The target is an N-acetyltransferase from Paenibacillus.

Target sequence: MGEIFRLAGENDTGQLLTLIEGAYQSIRDLNIDFRATRADYDFVRTNSVENACYVLERDRRISATLSVKYMEEVSVYPFLFMLAVHPAEQSRGVGSRLLRYVEEKIVRDTLLSPASTLATSRKHPWLLPFYERKGYQPFYERDLGTDDKLVFMIKNLRSESGTNGEDSAHSSGEAGAEPYSFPGDLKKI

Starting minibinder sequence: MTPRELLEFIFRIGAPPVALLRVLLKKGDDPEFLEAYVEAVRRFEERGERSPVFKVAKAILESESILERARRIYERYERTGEFDEREILEQ

Modelled complex:
Amino acid sequence: MGEIFRLAGENDTGQLLTLIEGAYQSIRDLNIDFRATRADYDFVRTNSVENACYVLERDRRISATLSVKYMEEVSVYPFLFMLAVHPAEQSRGVGSRLLRYVEEKIVRDTLLSPASTLATSRKHPWLLPFYERKGYQPFYERDLGTDDKLVFMIKNLRSESGTNGEDSAHSSGEAGAEPYSFPGDLKKI
Amino acid sequence: MTPRELLEFIFRIGAPPVALLRVLLKKGDDPEFLEAYVEAVRRFEERGERSPVFKVAKAILESESILERARRIYERYERTGEFDEREILEQ
């Protein structure tokens, strides 16, 4: 049974608000000061008009959402935010599949960006390691509330997947390991 | 995304000019894309758009060669790591 990835429209606002309210309850319980914890109808609607709001739809229900914008004061790469998974769909990998879709089909293949960025709370018990396992690494942070940091993270999308290439074998042997170094357009604290 | 949708997204979210340059270098010899590019610049100008990426897009569109101008600007950005809007708009 297929999953459908698409942009949200204004008719999705009510369903998205309910999804975001439910998905961000655990963040509110931890007193993490993400803007989505205070989302209301107008915030969700405005986001879908001003930014790119992607959804993963299964059986005519939005199972997950993830939005894309730019935050030029931090970097020149697309910034992914407001990832939310419907509580009934948790533990089914839908959040990871939507994240991969946005990274590969939107950020890499459509926006032609060599990197993707996002941010998470340092005090959240598992979000930072989760994004590290997805290939993100920290590069900047700023205060988030009085006892937390918002940690900005970046992932290199130019890995070698696909090799038509050849690993012409003999050549390089040792080129150094980093598949891509981020340029100096990143901002640091 | 269609060319029109991509260009509207880039201008609507105020992407950095380098994001526009990457797209122009990949797609700037495609007639369908170029038609969408001219139309997007016209539409956003009528809306009063003033973002840096829009100003760069308009300057490139007014140049003698979209691809040649975009390539020169992008190569400077890759070499220096910086993107100087004032220098670009003055040319």

All structures and changes in binding described here are computed predictions, not measurements.

The first mutant carries F9R/A19I/R22Y/Y77F. In its parent, the starting design, binder Phe9 rests against target Ala52 and Leu111, Ala19 against target Tyr70, and Arg22 against target Leu112 and Pro114, while binder Tyr77 grazes target Val76 and Asp185. With these mutations in place, predicted binding is far weaker than for the parent. No reliable complex emerges. A charge introduced among the nonpolar neighbours of Phe9 is a plausible cause, but the four effects cannot be separated.

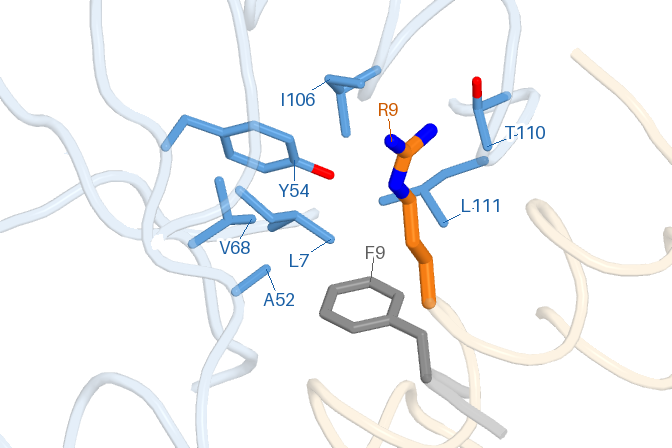
F9R near target Ala52 and Leu111, with the old side chain in gray, the new one in orange and target residues in blue. In every panel, a dashed line is a polar contact in that particular model; the text follows the consensus of the predictions, so the two can differ.

A19F enlarges the small side chain in the binder's second helix that lies against target Tyr70. The mutation is a large predicted loss for binding. The binder can no longer be placed with confidence, which suggests that a space suited to a methyl group cannot accommodate a phenyl ring.

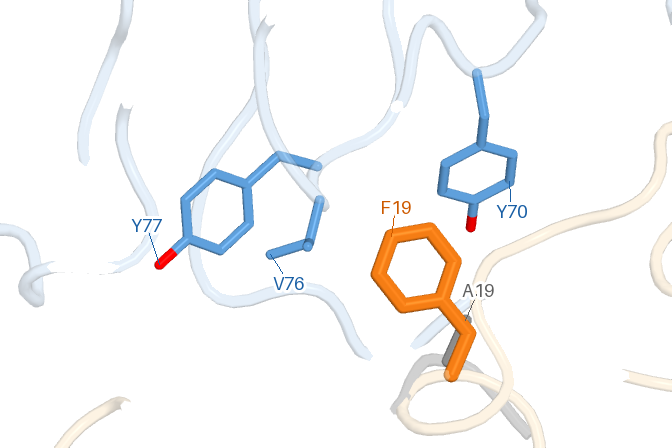
A19F, superimposed on the parent's pose, beside target Tyr70, Val76 and Tyr77.

R12M replaces an arginine in the binder's first helix that hydrogen-bonds to the backbone of target Val49 and leans on target Glu50. Predicted binding moves sharply downward. Methionine only brushes target Glu50 and Asn51, although binder Phe9 gains a contact with target Ile106. Methionine offers length but no side-chain donor for a backbone carbonyl, and this parent probably depends on that polar attachment.

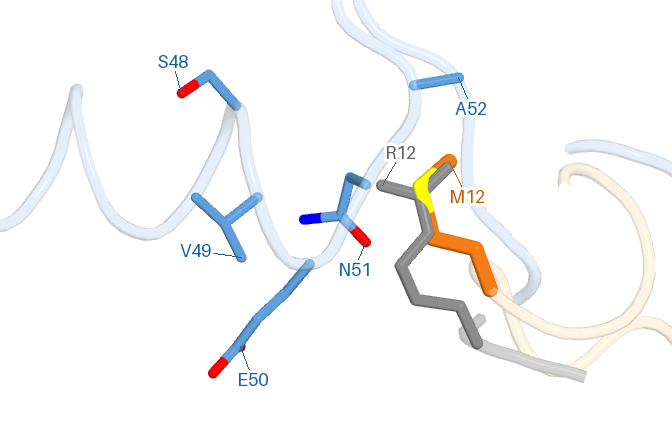
R12M beside target Val49, Glu50 and Asn51.

In R4I/R22K/I66P/R79E, the only binder position with a persistent target contact is Arg22, which lies on target Leu112 and Pro114. With this set in place, binding is expected to be much weaker than for the parent. The modelled complex is too uncertain to interpret. Lysine preserves the positive charge, whereas proline may disrupt the binder's fifth helix, so the damage could arise in the fold as well as at the interface.

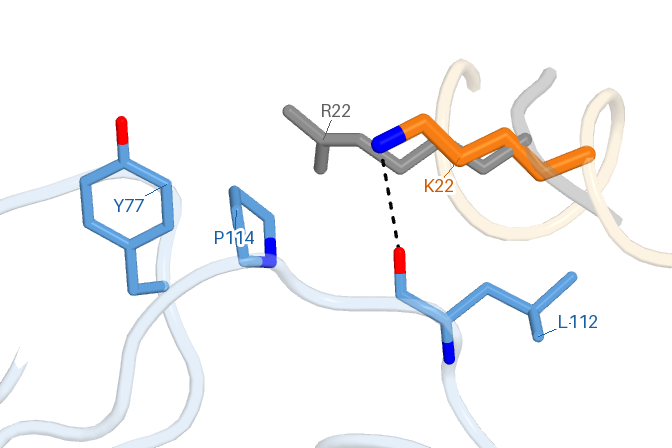
R22K beside target Tyr77, Leu112 and Pro114.

R12Y puts an aromatic ring in place of the binder arginine that reaches target Val49 and Glu50. The mutation is a loss for computed binding. Tyrosine makes only marginal contact with target Glu50, the backbone hydrogen bond disappears, and the binder shifts. Its rigid ring apparently cannot present a donor where the flexible arginine does in this parent.

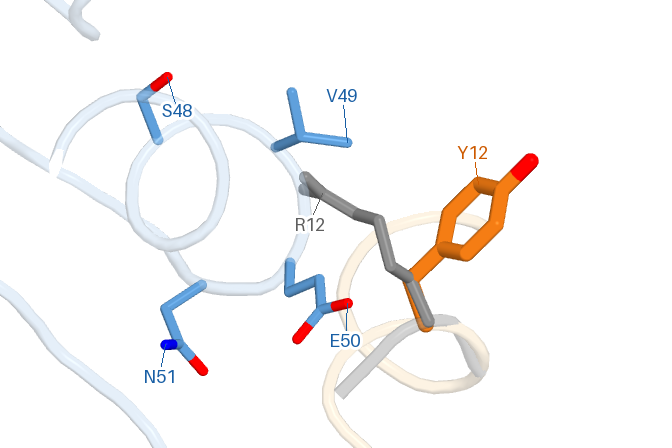
R12Y alongside the target segment from Ser48 to Asn51.

Y77P alters the binder's fifth helix, where the tyrosine lightly touches target Val76 and Asp185. The predicted direction for binding is steeply downward. No dependable bound arrangement is found. Because the original contacts are so light, a likely explanation is distortion of the helix by proline, which lacks the amide hydrogen needed for helical hydrogen bonding.

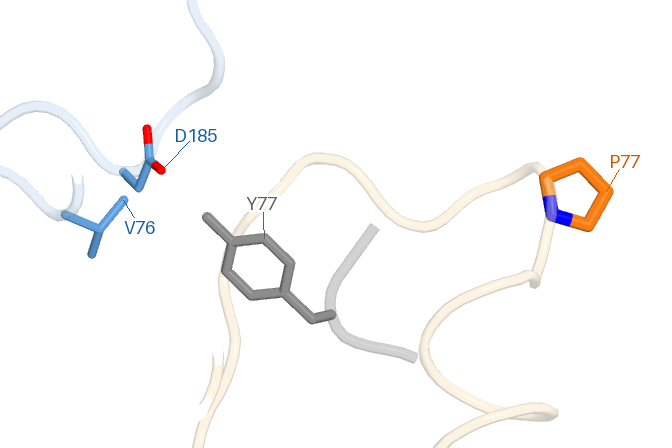
Binder Y77P, overlaid on the parent's pose, near target Val76 and Asp185.

L6A/F44M/V56I/E85W shortens binder Leu6, which contacts target Thr110 from the first helix, and changes three residues in other helices that have no lasting target contact. With these mutations in place, predicted binding is stronger than for the parent, and this mutant becomes the new parent. Binder Ala6 still meets target Thr110, and the other three positions remain out of steady contact. Elsewhere, binder Ile13 gains target Asn51 as a neighbour and binder Val23 gains target Leu111. The helices may settle a little differently against the target, but no single mutation can be credited.

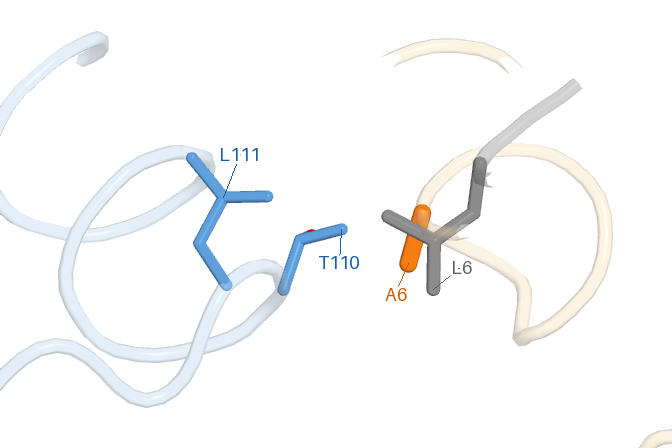
L6A beside target Thr110 and Leu111.

M1S/A6E/I13R/R22T changes four interface residues of the binder. Met1 touches target Ile106 and Thr110, Ala6 touches the same threonine, Ile13 lies against target Asn51, Lys69 and Tyr70, and Arg22 meets target Leu112 and Pro114. The combination is a large loss for predicted binding. It yields no trustworthy placement of the binder. An arginine near target Lys69 could be repelled or crowded, and the shorter residues at binder positions 1 and 22 could give up packing, though none of these effects is isolated.

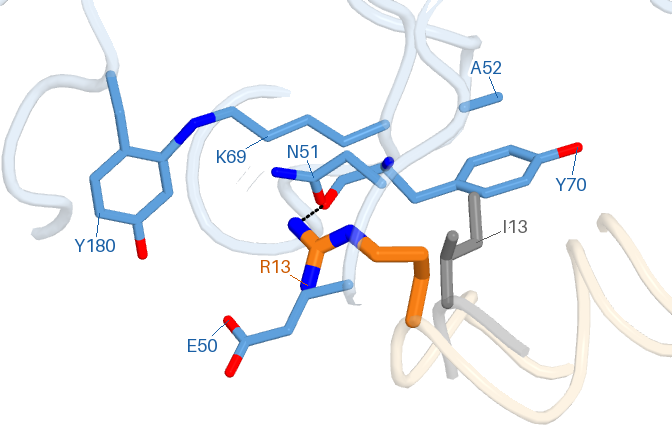
I13R among target Asn51, Lys69, Tyr70 and Tyr180.

F9R is next made alone, at a binder phenylalanine that now contacts target Ala52, Val68 and Leu111. Computed binding falls steeply. The complex is no longer modelled with any certainty. The ring occupies a hydrophobic hollow, where arginine would presumably have to shed water without finding a compensating charge. This mutation could therefore be enough to account for the first mutant's result.

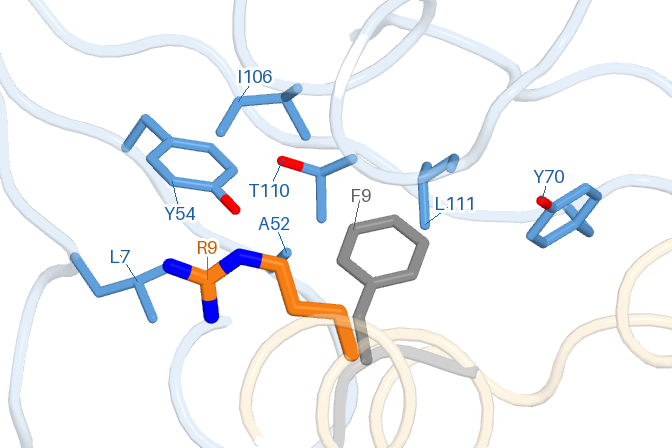
F9R with target Ala52, Tyr54, Tyr70 and Leu111.

M1N/F9V/R12Y/A19I alters binder Met1, next to target Ile106 and Thr110; Phe9, in the hollow; Arg12, now hydrogen-bonded to the backbone of target Ser48, Val49 and Asn51; and Ala19, against target Tyr70. With all four in place, modelled binding is far weaker than for the parent.

The binder shifts, and its Asn1 only skims target Lys105 and Asp109. Binder Val9 touches target Thr110 and Leu111 but not Ala52 or Val68. Binder Tyr12 hydrogen-bonds to the backbone of target Ser48, and Ile19 meets target Tyr70 and Leu111. Among other rearrangements, binder Val18 leaves target Val76 and binder Arg22 leaves target Leu112. The new contacts evidently do not compensate, perhaps because valine underfills the hollow while isoleucine displaces the second helix.

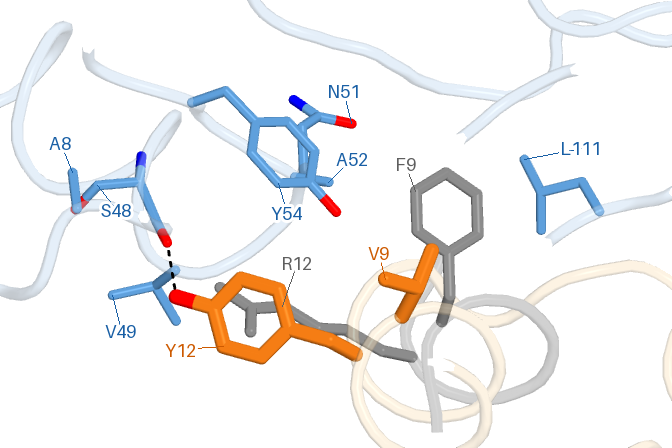
R12Y and F9V with target Ser48, Val49, Asn51, Ala52 and Leu111.

P17A replaces a proline at the start of the binder's second helix that makes glancing contact with target Glu72. The mutation is a predicted gain for binding and is carried forward. Alanine has no persistent target contact, so the contacts do not explain the improvement. It may let the helix and the preceding loop adopt a more favourable geometry.

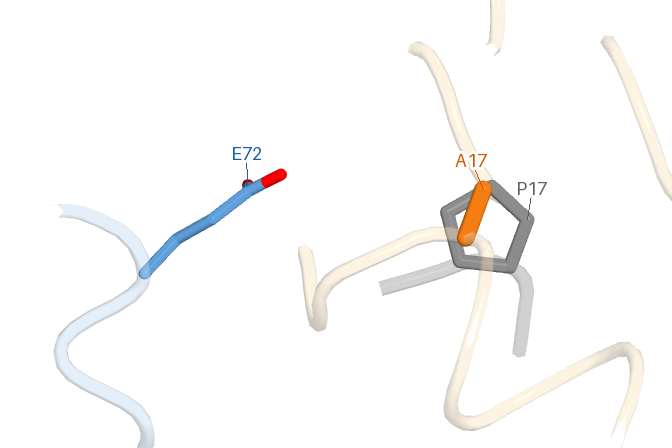
P17A near target Glu72.

M1R/F9V/A19M/F83E is built on this new parent, in which binder Met1 touches target Thr110, Phe9 sits among target Ala52, Val68 and Leu111, and Ala19 faces target Tyr70. Binder Phe83 lies in a loop without steady target contact. The predicted effect on binding is strongly downward.

The binder moves, and its Met19 meets target Pro78 instead of Tyr70, while Val9 keeps target Ala52 and Leu111 but misses Val68. Binder Ala15, Pro16 and Val18 lose their respective contacts with target Tyr70, Glu72 and Val76. New hydrogen bonds, from binder Arg1 to target Tyr101 and from binder Arg12 to the backbone of target Ser48, do not offset this. Less bulk at position 9 and more at position 19 are again plausible causes, though neither is isolated.

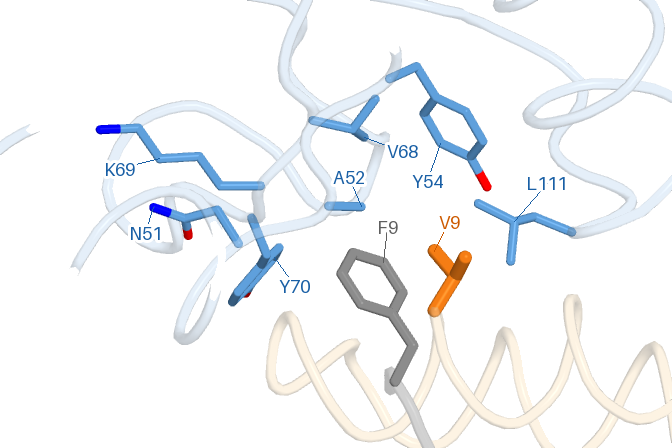
F9V among target Ala52, Val68, Tyr70 and Leu111.

R12L substitutes a branched hydrocarbon for the binder arginine, which in this parent hydrogen-bonds to the backbone of target Val49 and Glu50. With R12L in place, predicted binding is far weaker than for the parent. Leucine finds no stable contact, and binder Phe9 loses target Val68. In this background, the arginine may help hold the first helix so that the phenylalanine stays seated.

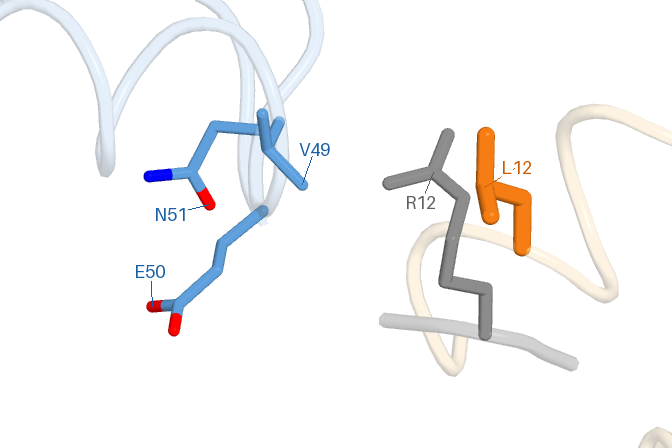
R12L beside target Val49, Glu50 and Asn51.

I13S places a small polar residue in the binder's first helix, where isoleucine contacts target Asn51, Lys69 and Tyr70. The mutation is a gain for computed binding and joins the parent. Serine itself only grazes target Tyr70, but binder Phe9 now reaches target Lys69, Met1 reaches target Ile106, and Arg12 lies against target Glu50. Removing the branched side chain probably lets the rest of the helix fit more closely, so a residue that makes contacts can still be an obstacle.

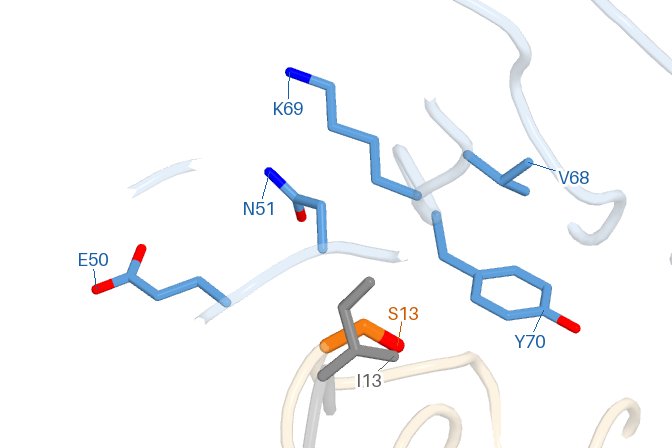
I13S with target Asn51, Lys69 and Tyr70.

R12L is now made in the Ser13 parent, where the binder arginine hydrogen-bonds to the backbone of target Val49 and Glu50 and also rests on the latter. Predicted binding shows no clear movement in either direction, and the parent is retained. Leucine only brushes those two residues, and binder Tyr77 loses its backbone hydrogen bond to target Pro183 and its packing against target Pro183 and Gly184. These losses do not explain why the mutation is tolerated. One possibility is that the fit allowed by Ser13 makes the helix less dependent on the arginine.

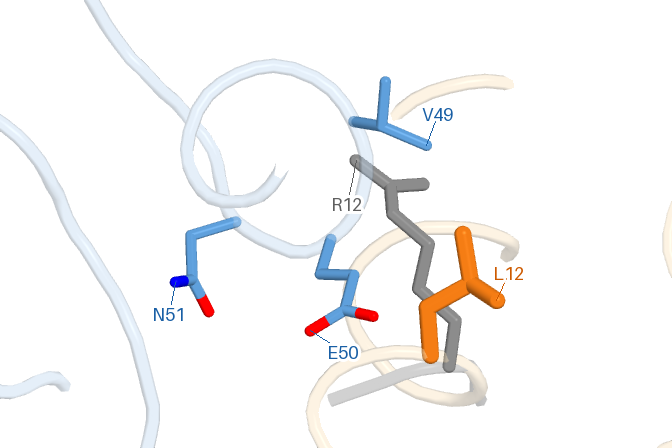
R12L near target Val49, Glu50 and Asn51.

F9K replaces the binder ring now surrounded by target Asn51, Ala52, Val68, Lys69, Tyr70 and Leu111. With lysine in place, binding is predicted to be far weaker than for the parent. No credible complex is obtained. As with arginine, a flexible, charged side chain seems unable to replace a broad nonpolar ring in this hollow.

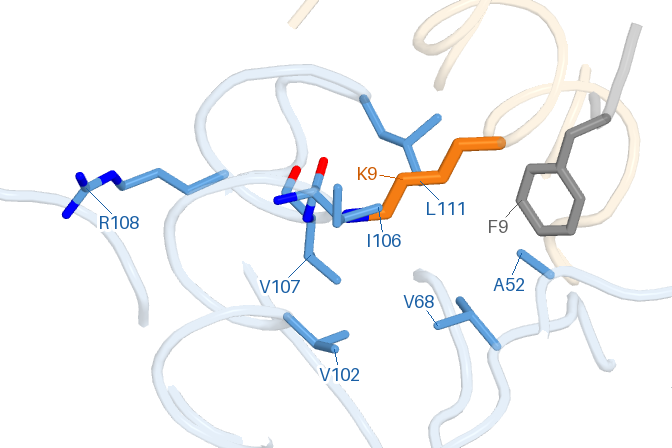
F9K, superimposed on the parent's pose, near target Ala52, Val68, Ile106 and Leu111.

The best design overall carries L6A/I13S/P17A/F44M/V56I/E85W. Its predicted binding is far stronger than that of the starting design, and its interface is modelled with confidence.

Final sequence: MTPREALEFIFRSGAPAVALLRVLLKKGDDPEFLEAYVEAVRRMEERGERSPVFKIAKAILESESILERARRIYERYERTGEFDWREILEQ

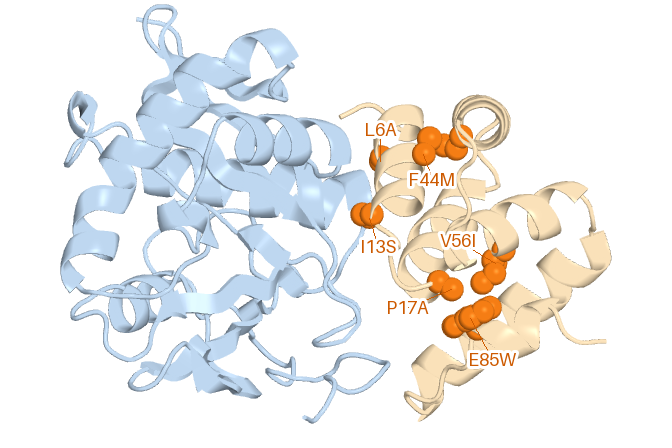
The final complex, with the target in pale blue, the binder in pale orange and the side chains that differ from the start as orange spheres.

Against this target, the predictions favour a large nonpolar ring at binder position 9, seated among target Ala52, Val68, Tyr70 and Leu111. They favour alanine at position 19, facing target Tyr70, and serine over isoleucine at position 13. Arginine at position 12 supplies hydrogen bonds to the backbone of target Val49 and Glu50. It outperforms every replacement tried alongside binder Ile13, although leucine does about as well once Ser13 is present. Alanine is also preferred to proline at position 17, despite making no steady contact.

Around these positions, binder Ala15, Pro16 and Val18 cover the target loop bearing Tyr70, Glu72 and Val76. Binder Met1, Ile10 and Val23 supply nonpolar contacts around target Ile106, Thr110 and Leu111, the long side chains of binder Arg22, Lys26 and Lys27 lie over target Leu112, and binder Tyr77 reaches target Pro183 and Gly184. Most of these roles rest on the modelled structure rather than on single mutations. The predictions disfavour a positive charge at position 9, a bulky ring at position 19 and proline at position 77 in the fifth helix. Less directly, they also disfavour pairing a smaller residue at position 9 with a larger one at position 19, even when the shifted binder forms new hydrogen bonds.